User: The target is a polymerase nucleotidyl transferase domain-containing protein from Cyanobacteriota.

Target sequence: MTRQLQRETVLIKVRSARTTLEAMGVRSLHLFGSVARNQATQSSDVDFVVEFSHPVGFFQLLQVQHYLEDLLERPVDVGTLAALKAHLRQPVLEDMICVF

Starting nanobody, numbered sequentially along the chain: EVQLLESGGGLVQPGGSLRLSCAASGFTLRDYWMSWVRQAPGKGPEWVSAISPEGGNTDYADSVKGRFTISRDNSKNTLYLQMNSLRAEDTAVYYCAKLNPVIPTRIDYRGQGTLVTVSS

Reply: All structures and binding changes here are computed predictions, not laboratory measurements.

User: For the first round, categorise the binder mutations D31T+L99I+V102D+R106F: affinity-enhancing, affinity-reducing, or affinity-neutral.

Reply: Strongly affinity-reducing, as predicted, so the starting design remains the incumbent. The variant cannot be placed reliably on the target. R106F removes salt bridges to target D45 and D77, and V102D puts a charge where valine touches target L84 and L88. Both look costly, but their effects cannot be separated from L99I, beside target F58, or D31T, at a position with no stable contact.

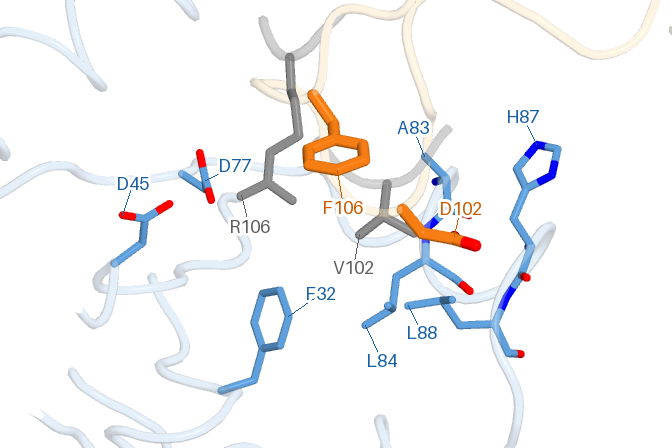
R106F and V102D laid onto the earlier pose near target D45, D77, L84 and L88, with old side chains gray, new ones orange and target residues blue. Dashes in these pictures mark polar contacts in a single prediction; the description keeps to bonds found in a majority of the models.

User: Does the D59N+I103Y variant bind less or more avidly than the incumbent?

Reply: Less avidly, by prediction, and it is dropped. Binder D59 hydrogen-bonds to the backbone of target F58 and F59, whereas asparagine keeps only the F58 bond, perhaps because it trades an acceptor oxygen for a donor group. Binder Y103 reaches beyond target D77 to F32, D47 and V78, yet that wider contact does not rescue the pair.

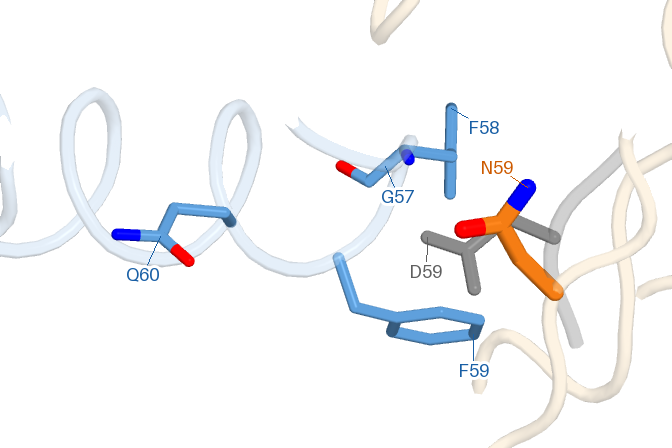
D59N beside target G57, F58 and F59.

User: Rate W33L+P104M: helps, hurts, or neutral?

Reply: Neutral in the predictions, so the incumbent stays. Binder L33 rests against target F58, which tryptophan only grazes. Binder M104 keeps proline's contact with target L61, adds G79, T80 and A83, and forms a backbone hydrogen bond with V78. Binder T105 loses target F58, but the contacts do not clearly explain the lack of gain.

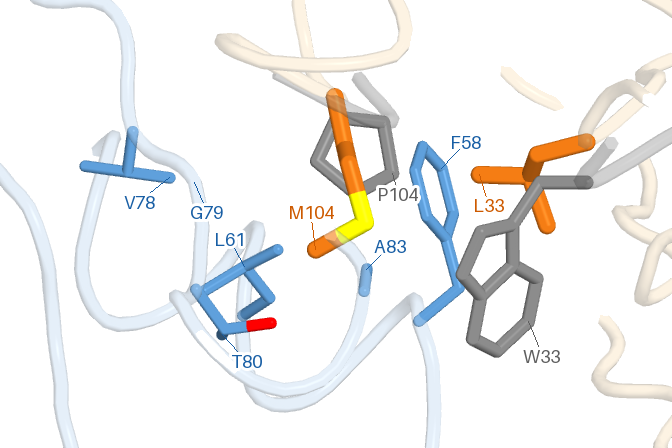
P104M and W33L with target F58, L61, V78 and A83.

User: Say whether D59G+R106G raises binding.

Reply: It doesn't; predicted binding falls sharply, and the incumbent stands. No dependable pose emerges. Glycine can replace neither binder D59's hydrogen bonds to the target backbone nor binder R106's salt bridges, and it also loosens loops. Either mutation could be responsible.

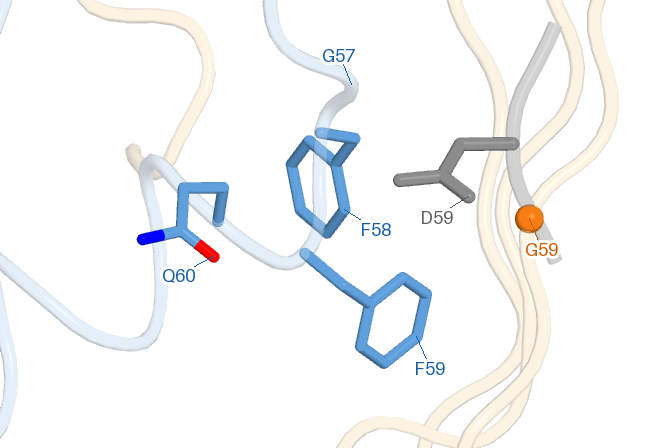
D59G next to target G57, F58 and F59.

User: Does P104M alone leave binding unchanged?

Reply: No, predicted binding goes up, and this becomes the incumbent. Where proline touches target L61, methionine also meets F58 and A83, and its backbone bonds to that of target V78. Proline lacks an amide hydrogen and restricts the backbone, so replacing it plausibly lets CDR3 pair with this target strand. Binder D31 also gains a salt bridge to target K85. By comparison, W33L appears to cancel the benefit in the third round.

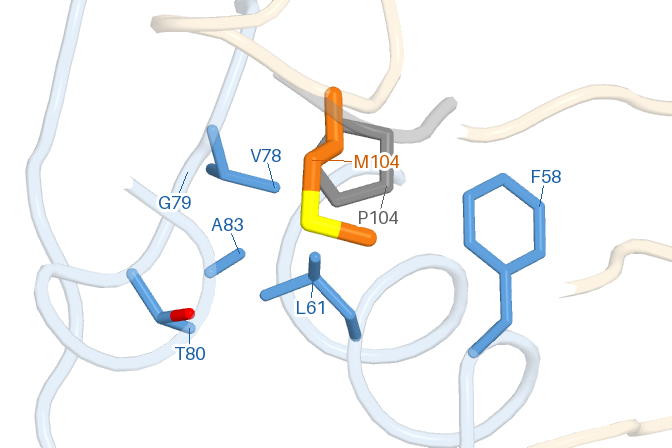
P104M among target F58, L61, V78 and A83.

User: Does I103N+T105F strengthen the binder's hold on the target?

Reply: No, modelled binding gets weaker, and neither mutation is kept. Binder I103 lies against target F32, D47, D77 and V78, while asparagine retains only D77. Binder F105 adds contact with target F58 but gives up threonine's hydrogen bonds to Q65, D77 and the V78 backbone. Binder M104 loses its backbone bond too, suggesting that the strand pairing is disturbed.

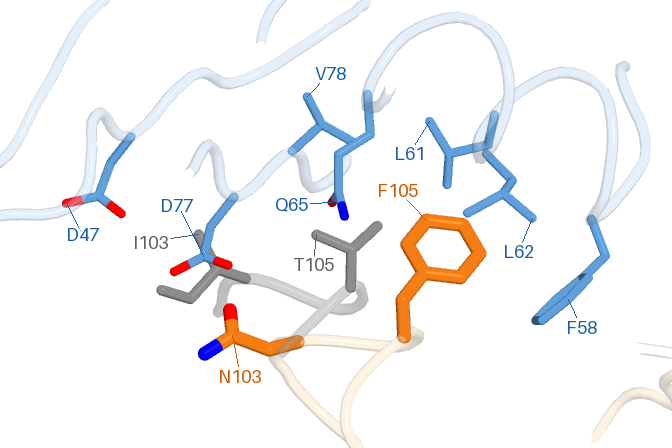
T105F and I103N with target D47, F58, Q65, D77 and V78.

User: Categorise L29V+I103L as affinity-enhancing, affinity-reducing, or affinity-neutral.

Reply: Affinity-enhancing, as computed, and both mutations join the incumbent. Binder position 29 has no lasting target contact with either side chain. Binder L103 keeps target D47, D77 and V78 but leaves F32, while binder M104 picks up target G79. Leucine's different branching may help the loop settle, though the contacts explain little and neither mutation is tested alone.

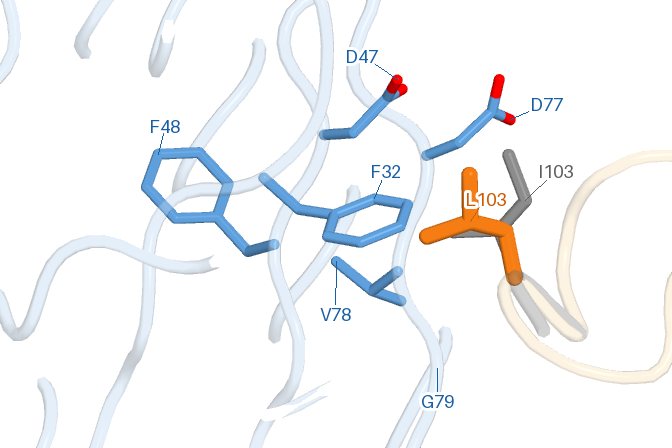
I103L near target F32, D47, D77 and V78.

User: Tell me whether D59V+M104D binds less or more avidly than the incumbent.

Reply: Far less avidly, the predictions say, so it is discarded. Its binding position is uncertain. Valine's side chain cannot accept hydrogen bonds from the backbone of target F58 and F59. Aspartate at binder 104 brings a charge among target F58, L61 and A83, where shedding water would probably be costly.

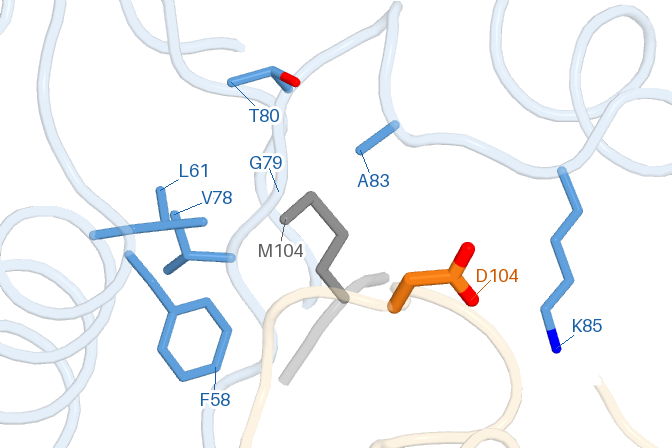
M104D beside target F58, L61, V78 and A83.

User: Does D59W+P101Y+T105Y+R106N help, hurt, or make no difference?

Reply: It hurts predicted binding badly, leaving no trustworthy pose, and the incumbent holds. Binder P101 only brushes target L84, but the other positions supply polar anchors: binder D59 to the target backbone, T105 to target D77 and V78, and R106 to target D47 and D77. Adding bulky rings while removing the positive charge probably disrupts several together.

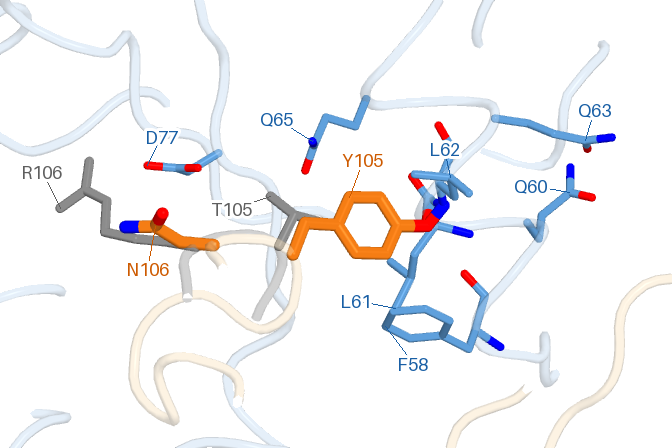
T105Y and R106N with target L61, L62, Q65 and D77.

User: Say whether M104L raises binding.

Reply: It doesn't; computed binding is about flat, so methionine stays. Leucine retains target L61 and A83 and the backbone bond to V78, while losing F58 and G79. This suggests that a hydrophobic side chain on a backbone able to pair matters more than methionine's extra reach.

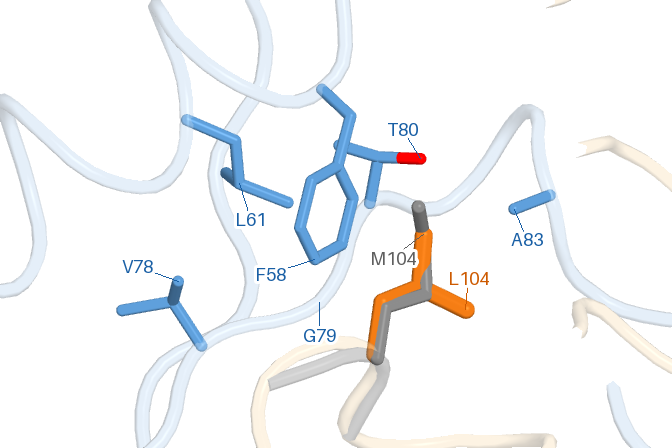
M104L among target F58, L61, V78, G79 and A83.

User: Does D59L+L99V+V102H+R106N leave binding unchanged?

Reply: No, expected binding drops steeply, and nothing carries forward. There is no reliable complex to inspect. Binder V102 sits among target F32, L84 and V92, a greasy patch that may not suit the larger, more polar histidine. L99V shortens a side chain touching target F58, and the polar anchors at binder D59 and R106 are replaced too, so the blame cannot be assigned.

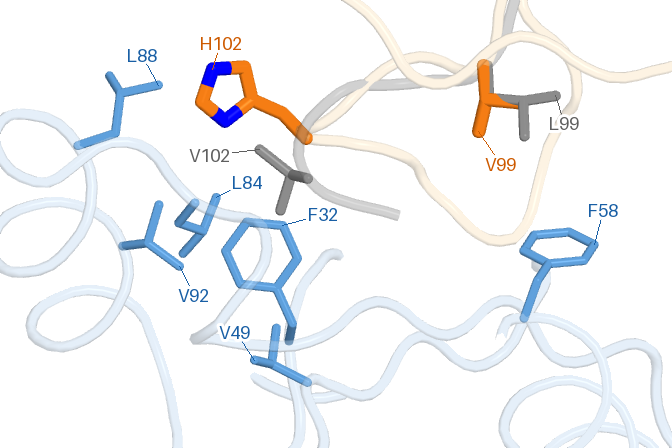
V102H and L99V laid onto the earlier pose near target F32, F58, L84 and V92.

User: Does T105Y alone strengthen the binder's grip?

Reply: No, predicted binding gets much weaker, and threonine stays. Tyrosine still touches target L61, L62, Q65 and V78, and finds hydrogen bonds to the F58 and L62 backbone. However, threonine's bonds to target D77 and V78 vanish, and binder V102, L103 and M104 lose target V92, V78 and G79, respectively. The large ring seems to lever the loop off the strand.

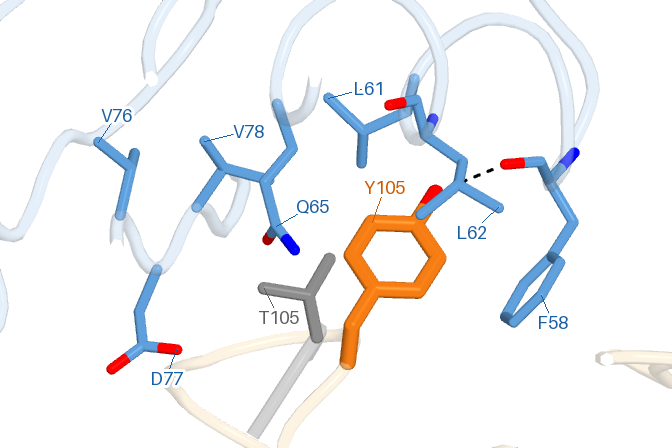
T105Y with target F58, L62, Q65, D77 and V78.

User: Categorise W33Y: does it enhance affinity, reduce it, or leave it neutral?

Reply: It is predicted to be affinity-neutral, so the incumbent is unchanged. Tryptophan skims target F58 and A83, whereas tyrosine settles against A83, and binder M104 loses target G79. This looks like an even trade at a lightly engaged position.

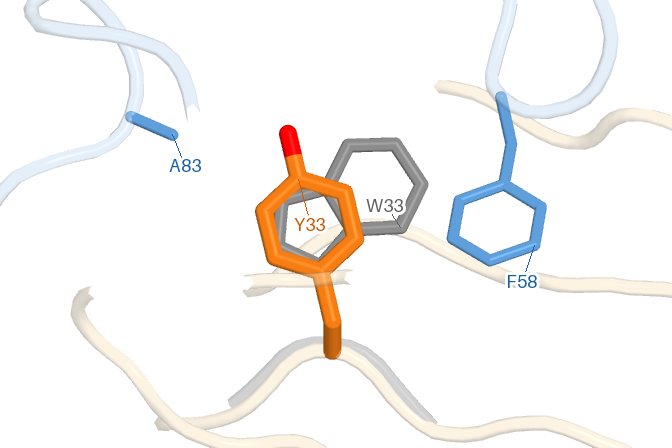
W33Y beside target F58 and A83.

User: Is the W33Y+G55E+P101D+M104L variant less or more avid than the incumbent?

Reply: More avid, by prediction, and it takes over as the incumbent. Proline at binder 101 hardly reaches target L84, but aspartate contacts K85 and L88 and forms a salt bridge with K85. Binder Y33 and L104 sit as they do singly, E55 makes no consistent contact, and L103 regains target F32. Since W33Y and M104L are each neutral alone, the salt bridge is a plausible source of the gain, though P101D is not isolated.

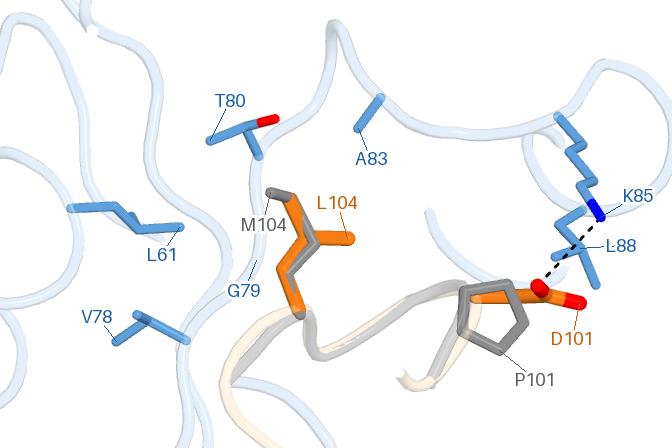
M104L and P101D with target L61, V78, A83, K85 and L88.

User: Rate Y33F: helpful, harmful, or neutral?

Reply: Neutral, as modelled, so tyrosine is retained. Phenylalanine meets target A83 just as tyrosine does, implying that the hydroxyl contributes little.

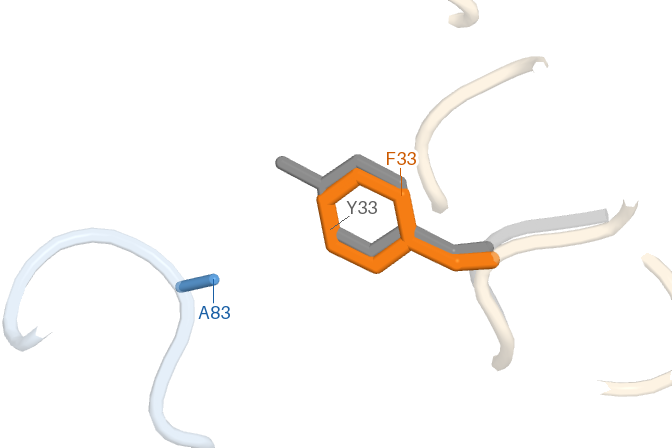
Y33F next to target A83.

User: Say whether D31Q+T105H raises binding.

Reply: It doesn't; it greatly lowers predicted binding, and the incumbent remains. Binder D31's backbone bond to target K85 gives way to a glancing contact. Binder H105 bonds to target Q65 and the F58 backbone but loses D77 and V78, while binder V102 and L103 slip from target V92 and D47. The resemblance to T105Y points to crowding by the ring, although D31Q may contribute.

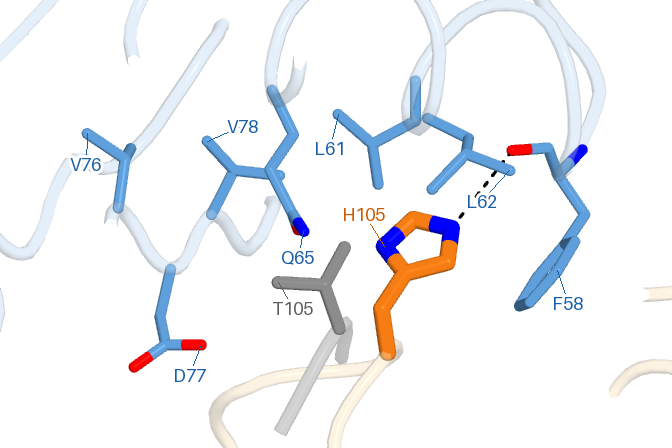
T105H among target F58, Q65, D77 and V78.

User: Which design is best overall, and what does this target want from a binder?

Reply: The best carries L29V+W33Y+G55E+P101D+I103L+P104L relative to the start. It is predicted to bind far better, with a confidently modelled interface.

Final sequence: EVQLLESGGGLVQPGGSLRLSCAASGFTVRDYYMSWVRQAPGKGPEWVSAISPEEGNTDYADSVKGRFTISRDNSKNTLYLQMNSLRAEDTAVYYCAKLNDVLLTRIDYRGQGTLVTVSS

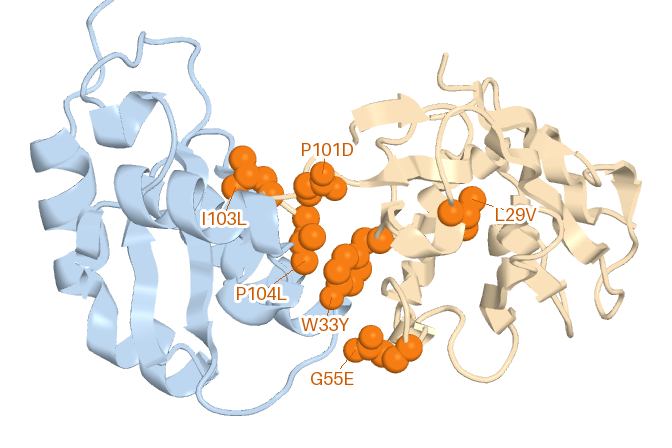
The whole final complex, with the target pale blue, the binder pale orange and side chains that differ from the start as orange spheres.

The predictions favor a CDR3 that pairs with the target strand at V78. At binder 104, that means methionine or leucine rather than proline, covering target L61 and A83. At binder 105, they favor small, hydrogen-bonding threonine, which links to target Q65, D77 and V78. Hydrophobic V102 and L103 complete this stretch of the binder, with valine facing target F32, L84 and V92.

Around that core, they favor matched polar partners: binder D59 for the backbone of target F58 and F59, binder R106 for the acidic target cluster of D45, D47 and D77, and probably binder D101 for target K85. These preferences rest on combined mutations. Binder W47, A50, A61 and L99 supply nonpolar cover around target F58 and F59, while binder 33 tolerates tryptophan, tyrosine or phenylalanine.

The clearest thing to avoid is a bulky ring at binder 105. With less certainty about individual causes, the predictions also disfavor replacing binder D59 or R106, or putting polar or charged side chains at binder 102 to 104.